# Substitutions in a nanobody against a Legionellales ankyrin repeat protein

The nanobody covers a patch of helices and adjoining loops on an ankyrin repeat domain-containing protein from Legionellales. The helices present leucines interspersed with glutamates, and the loops offer glutamine and threonine side chains and exposed backbone. All structures and binding effects here are computed predictions, not measurements.

Target: MTLFPKAQRLEILLGQNFSSKTIFHAIAKYPENINNILSLLPEEHWLESFSTQDDAGNTVFHYAAQYPDSFGRILALLSNEQCLEMLKITNNSSSSVLSRVTDDDKNIEMISKRLPLFKIPPKASDRPPLQ

Starting nanobody: QVQLQESGGGLVQAGGSLRLTCALSERISSILGLGWFRQPPGKEREFVASLSRSGVNIHYTDSVKGRFTISRDNAENTLYLQMNSLKTEDTAVYYCAASRLAVGGNPQNYAYWGQGTQVTVSS

The predicted pose of the binder on its target:
């Protein structure tokens, strides 16, 4: 049961701290906590929460890419078009969400199953070094 | 496909004010990330301000905090940048930008850009 009016819940759940992190950045590795917080946030705001970049330019997906259960849960909430755009978001080091995914075979399988026409770039060891 | 068009630039004395306006071709309420960027003469484009769709998250680069205000009007389908206490170093071409999915200060994540409006601050 929530104790806050809708507007106050939005500021708490969507708001960024001193490092520009939302609560979702902090709980990215805990799939059960992700579900619990989403139950408190109206669905029309879910995409904004997943798209918010912290001081390093990372979305929740950049962190969740290391945790296939968390990644899979958030991915399931997006349309195919949204998934494609989310995978392309780059952080301040020009590292995309997609580059984090390609280092994990379980995540690659989930993307390939969801987006069968999407071409996954080669693994990081096959790419030019970042400058 | 989102089209953006800036207006409101011009020549202003240091200490003065300007309000930049950005008209969008789609409903502004459908856009997750809205931002203002600027390119000073001879320099790279730099972040100025961003506004999330919910309005909860508003960010400014340090050099404009307290002087600039980003805002929007859903009924007029416009994004604004109110610029007060202008300094000569604020001289730049100002761009509005939109992203359907990204919210932040990284220009690489904005797919839609205006043509820019010149702001010149004289001493």
């Amino acid at each position: 049961m929530t104790l806050f009016p809708k507007a106050q819940r939005l500021e708490i759940l969507l708001g960024q701290n001193f490092s520009s992190k939302t609560i979702f950045h902090a709980i990215a590795k805990y799939p059960e906590n992700i579900n619990n917080i989403l139950s408190l946030l109206p669905e029309e705001h879910w995409l904004e929460s997943f798209s918010t970049q912290d001081d390093a330019g990372n979305t929740v997906f950049h962190y969740a890419a290391q945790y296939p259960d968390s990644f899979g849960r958030i991915l399931a909430l997006l349309s195919n078009e949204q998934c494609l755009e989310m995978l392309k978001i780059t952080n301040n080091s020009s590292s995309s969400v997609l580059s984090r995914v390609t280092d994990d075979d379980k995540n690659i399988e989930m993307i390939s199953k969801r987006l069968p026409l999407f071409k996954i770039p080669p693994k990081a060891s096959d790419r030019p070094p970042l400058q | 496909q989102v089209q953006l068009q800036e207006s409101g630039g011009g020549l202003v004395q240091a200490g003065g004010s300007l309000r930049l306006t950005c008209a969008l071709s789609e409903r502004i309420s459908s856009i997750l990330g809205l931002g203002w960027f600027r390119q000073p003469p001879g320099k790279e484009r730099e972040f100025v301000a961003s506004l999330s769709r919910s309005g909860v998250n508003i960010h400014y680069t340090d050099s404009v905090k307290g002087r600039f205000t980003i805002s929007r009007d859903n009924a007029e389908n416009t994004l604004y940048l109110q610029m007060n206490s202008l300094k000569t170093e604020d001289t730049a071409v100002y761009y509005c930008a939109a992203s359907r999915l990204a919210v932040g200060g990284n220009p690489q994540n904005y797919a839609y850009w205006g043509q820019g409006t010149q702001v010149t601050v004289s001493s």

Numbering is sequential along each chain rather than by an antibody scheme. Initially, the binder's CDR1 rests on target L47 and E48, CDR2 spans target L10 to Q16 as well as E44 and E48, and CDR3 meets target L47, S51, Q53 and the stretch from E85 to T90. Each step alters the binder and is compared with the baseline, the best design so far.

## Step 1: N57K

N57K, in CDR2, is predicted to weaken binding. The asparagine hydrogen-bonds to the backbone of target L14 and Q16, whereas lysine only packs against Q16. A short amide probably fits this backbone better than a long, flexible cation. The substitution is dropped.

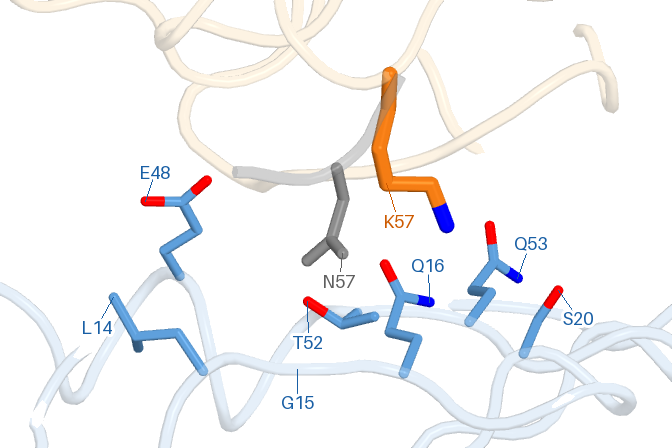
N57K near target L14, G15 and Q16, with the old side chain gray, the new one orange and target residues blue. The close-ups each come from a single predicted structure, whose polar contacts are dashed; some don't hold up in repeat predictions, and the text doesn't count them.

## Step 2: L32R/H59S

L32R/H59S leaves predicted affinity about unchanged. In CDR1, position 32 trades packing on target L47 and E48 for a salt bridge with E85. In CDR2, position 59 shifts its hydrogen bond from target Q16 to S20. Gains and losses may cancel, and the baseline stays.

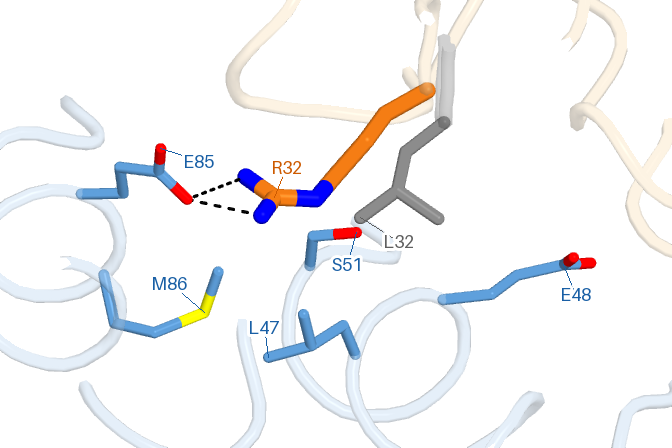
L32R near target L47, E48 and E85.

## Step 3: V56D/L101F

V56D/L101F scores below the baseline and is discarded. In CDR2, aspartate loses the valine's packing on target L10, E11 and L14, plausibly because a carboxylate suits neither leucine nor glutamate. In CDR3, F101 reaches target F61 and Q82 but gives up L47 and the backbone hydrogen bond to S51. Either substitution could be responsible.

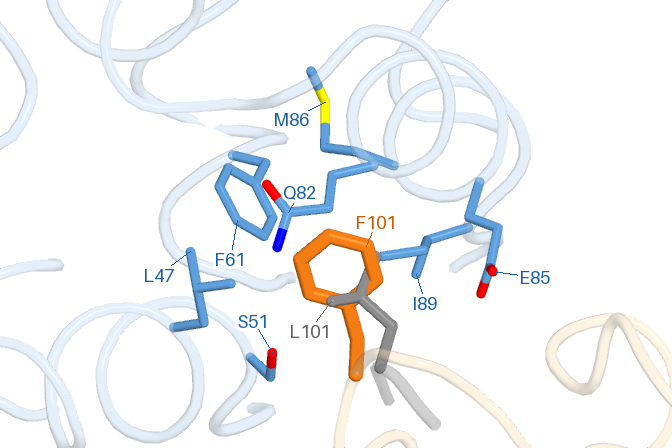
L101F among target L47, F61, E85, M86 and I89.

## Step 4: Q108L

Q108L, in CDR3, has no clear effect on predicted binding. The glutamine's hydrogen bond to target T90 disappears and leucine finds no lasting partner, so that bond appears dispensable. The baseline keeps Q108.

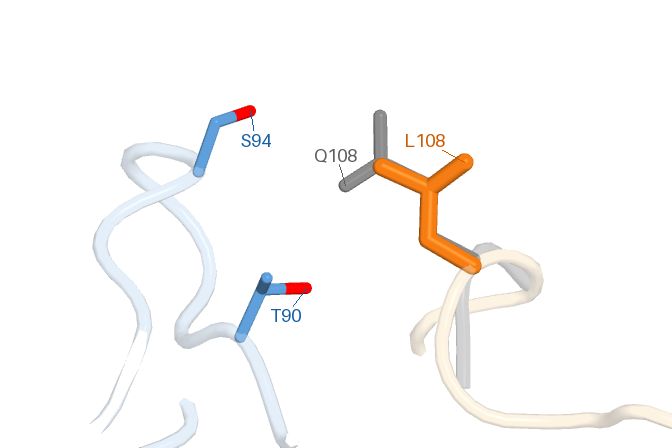
Q108L near target T90 and S94.

## Step 5: S54K/R100K

S54K/R100K is predicted to destabilize the complex severely, and no reliable binding mode emerges. In the baseline, S54 of CDR2 hydrogen-bonds to target E48 through both backbone and hydroxyl, while R100 of CDR3 has no persistent contact. Losing the compact serine is the likelier cause, although the pair does not isolate it. Neither lysine is kept.

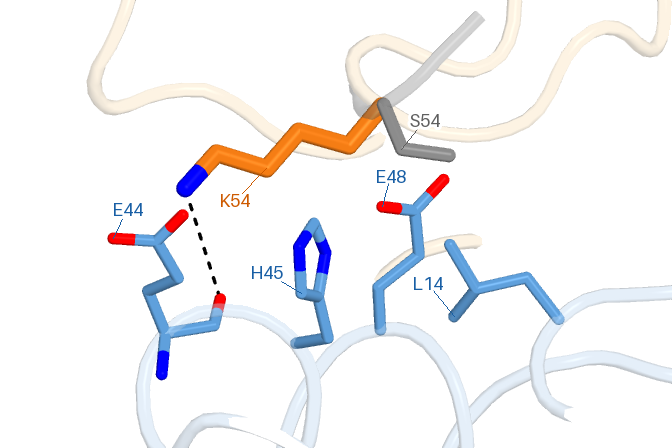
S54K near target E44, H45 and E48.

## Step 6: S52Y/N57Q

With S52Y/N57Q, both in CDR2, predicted affinity decreases. Y52 replaces the serine's hydrogen bond to target E48 with packing on E48 and T52. The longer Q57 still bonds to the backbone of target L14, but exchanges the bond to the Q16 backbone for one to T52. Binder L32 also loses contact with target E48. The pair is set aside, with the individual contributions unresolved.

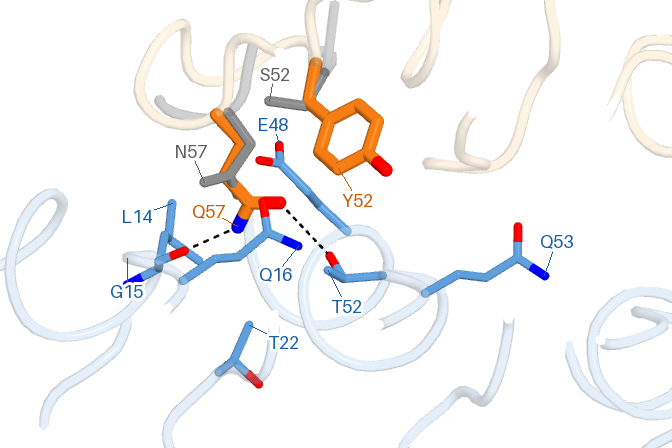
S52Y and N57Q near target L14, Q16, E48 and T52.

## Step 7: L101T

L101T scores level with the baseline. Threonine preserves the backbone hydrogen bond to target S51 and packing on E85, but no longer reaches L47, M86 or I89. The contacts do not explain why losing this hydrophobic packing costs so little. L101 stays.

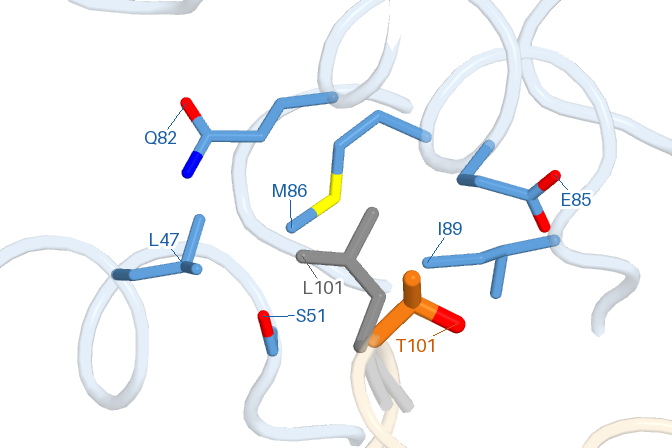
L101T near target L47, S51, E85, M86 and I89.

## Step 8: L32R/N57D

L32R/N57D is predicted to impair binding greatly, leaving no dependable model of the complex. L32R was tolerated alongside H59S, so suspicion falls on N57D. Aspartate lacks the amide's hydrogen-bond donor for the target backbone around L14 and Q16, and brings negative charge to an acidic surface. Both substitutions are dropped.

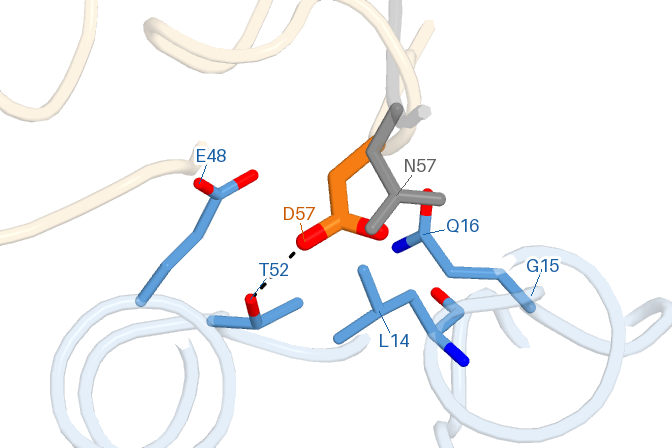
N57D near target L14, Q16 and E48.

## Step 9: L34A/Y110W

L34A/Y110W is predicted to strengthen binding and becomes the baseline. Neither position 34 in CDR1 nor position 110 in CDR3 has a steady target contact, before or after. Elsewhere, binder L101 gains packing on target S51, and binder N109 loses its hydrogen bond to target Q53. These shifts do not account for the gain. A change in how the loops are supported is possible, and neither substitution can be credited alone.

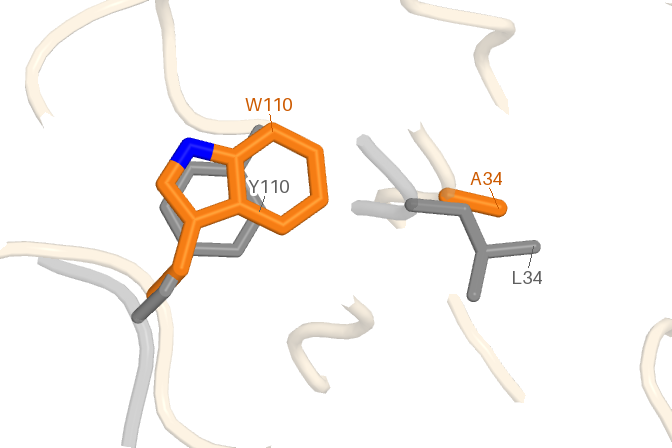
L34A and Y110W, with no target residue close enough to be drawn.

## Step 10: L101I/G104R

Predicted affinity decreases with the CDR3 pair L101I/G104R. I101 packs on target E85 and I89 but loses L47 and M86. R104 gains a salt bridge with target D55 and a hydrogen bond to S20, at the expense of the glycine's backbone bond to Q53. Since threonine was tolerated at 101 in the earlier baseline, replacing the flexible glycine may be the greater cost. The pair is not retained.

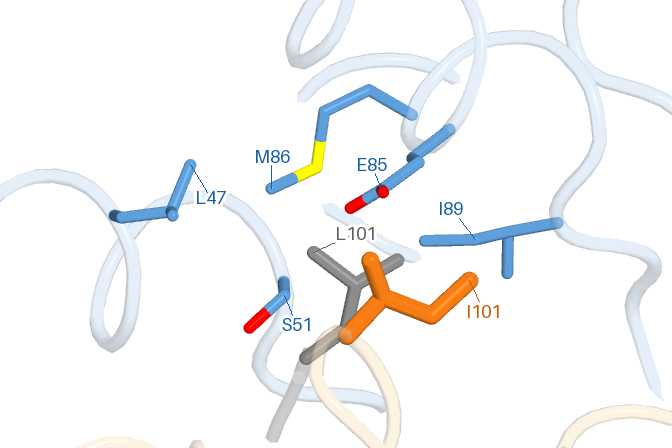
L101I near target L47, S51, E85, M86 and I89.

## Step 11: N109Y

N109Y, in CDR3, scores below the baseline. Tyrosine maintains hydrogen bonding to the backbone and side chain of target T90 and adds packing on Q53 and I89. However, binder L101 loses target L47 and E85, and binder R53 loses its bond to the target E44 backbone. The ring may be accommodated only by shifting the rest of the interface. N109 stays.

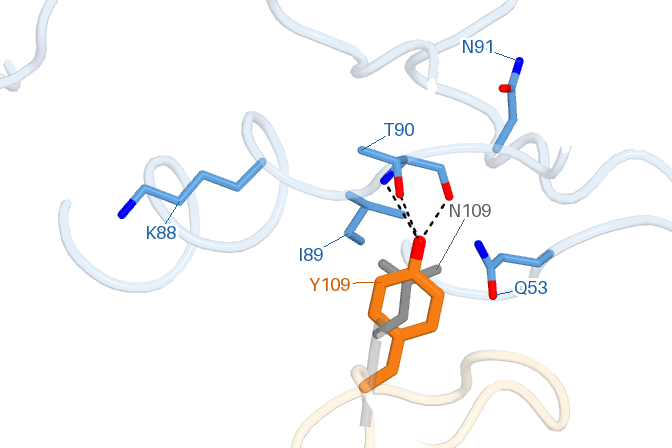
N109Y near target Q53, I89 and T90.

## Step 12: S52D

S52D is predicted to destabilize the complex strongly and is discarded. A hydroxyl that hydrogen-bonds to target E48 gives way to a carboxylate close to that glutamate. Repulsion between the like charges is the probable cause.

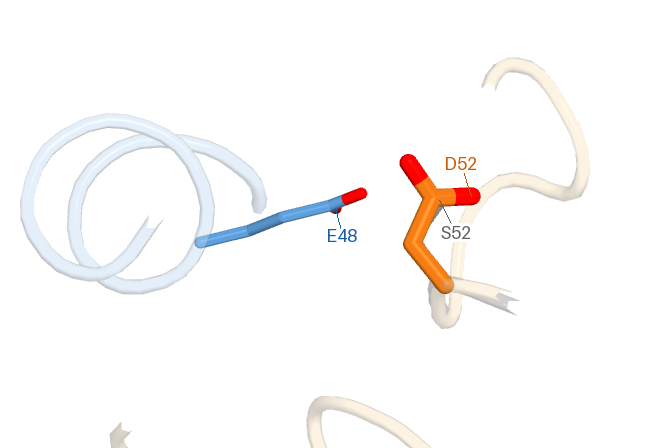
S52D beside target E48.

## Step 13: S52Y

S52Y alone is predicted to improve binding, and joins L34A/Y110W in the baseline. Tyrosine gives up the hydrogen bond to target E48 and packs against that residue instead, while binder A102 gains packing on target S51. A broad, uncharged side chain appears to cover the glutamate well, with binder S54 still supplying hydrogen bonds. This points to N57Q as the liability in step 6, although the background differs.

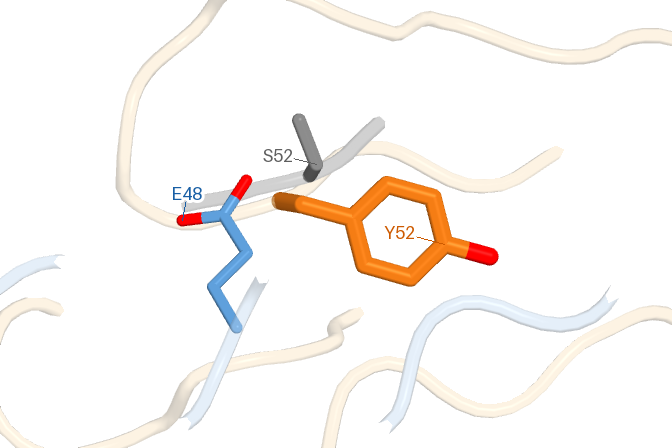
S52Y beside target E48.

## Step 14: V56N/R100W

V56N/R100W scores far below the baseline, with no trustworthy docked structure. In the baseline, V56 packs on target L10, E11 and L14, and R100 now lies against target E85. The pair makes the first site polar and replaces the positive charge at the second with a bulky ring. Either could disrupt the fit, and neither is kept.

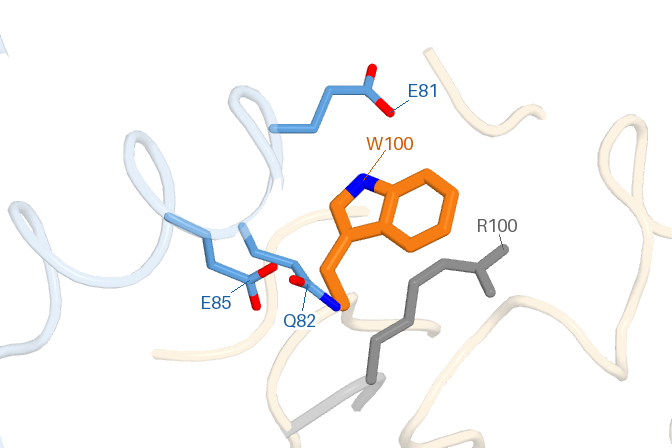
R100W near target E81, Q82 and E85.

## Step 15: N109I

N109I is predicted to weaken binding sharply and is dropped. Isoleucine cannot reproduce the asparagine's hydrogen bonds to target T90 and only grazes I89. Binder L101 and A102 also lose some packing. Together with the milder loss for tyrosine, which keeps the bonds, this suggests that polar contact with T90 helps position CDR3.

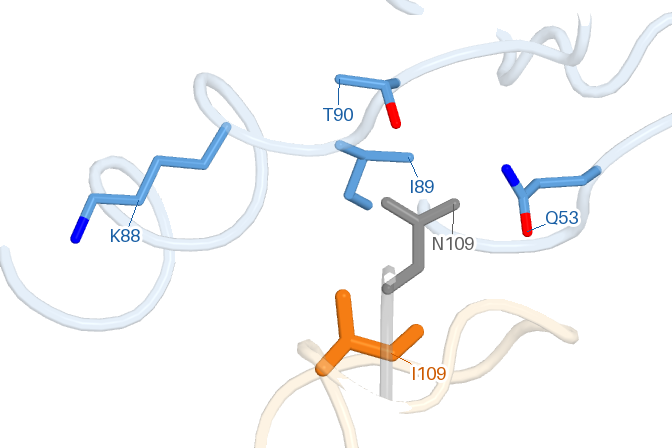
N109I near target I89 and T90.

## Step 16: V56R

With V56R, predicted affinity decreases steeply, and the baseline stands. Arginine packs on target E11 and L14 but loses L10 and forms no salt bridge with E11. Binder R53 and N57 also lose hydrogen bonds to the backbone of target E44 and Q16, respectively. The site seems to prefer a compact hydrophobic group, consistent with the losses in designs carrying aspartate or asparagine here.

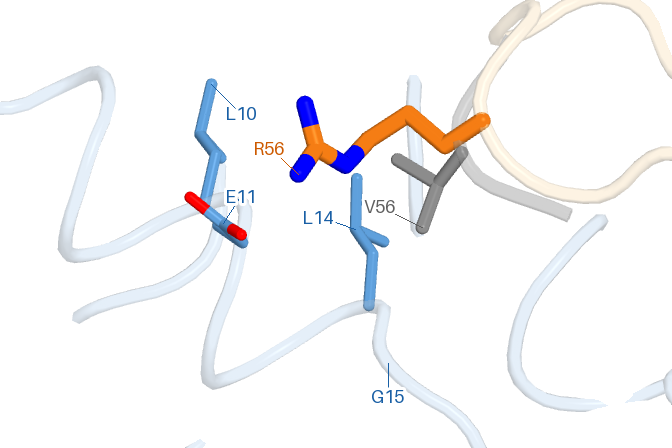
V56R near target L10, E11 and L14.

## Final design and interface preferences

The best design carries L34A/S52Y/Y110W. It scores far above the starting nanobody, and its interface is modelled with confidence.

Final nanobody: QVQLQESGGGLVQAGGSLRLTCALSERISSILGAGWFRQPPGKEREFVASLYRSGVNIHYTDSVKGRFTISRDNAENTLYLQMNSLKTEDTAVYYCAASRLAVGGNPQNWAYWGQGTQVTVSS

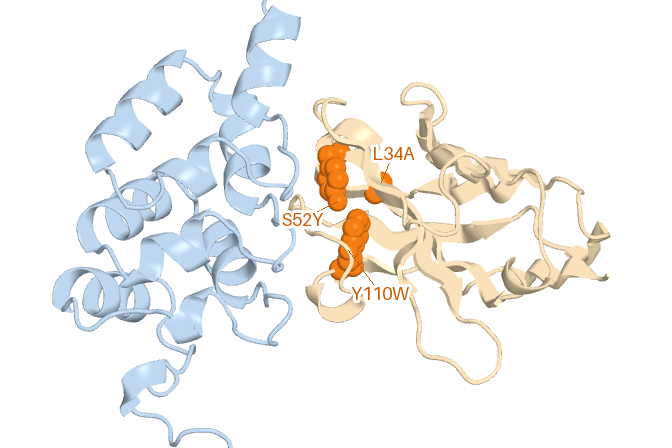
The final complex, with the target pale blue, the binder pale orange and the side chains that differ from the start as orange spheres.

In CDR2, the predictions favor a small hydrophobic residue at 56 against target L10 and L14, and a short amide at 57 for the target backbone at L14 and Q16. Around target E48, they favor tyrosine packing from 52 and probably a small hydrogen-bonding residue at 54.

In CDR3, they favor asparagine at 109 for target T90 and possibly glycine at 104 for target Q53. Binder L101 covers target L47, M86 and I89, although threonine is tolerated there and the hydrogen bond from binder Q108 appears optional. A34 and W110 are favored as a pair despite lacking steady target contacts.

The predictions argue against negative charge beside target E48, long cations at binder 56 or 57, and either an aromatic or a purely hydrophobic replacement at 109. Although the surface is rich in glutamate, no design that adds a positive charge improves predicted binding.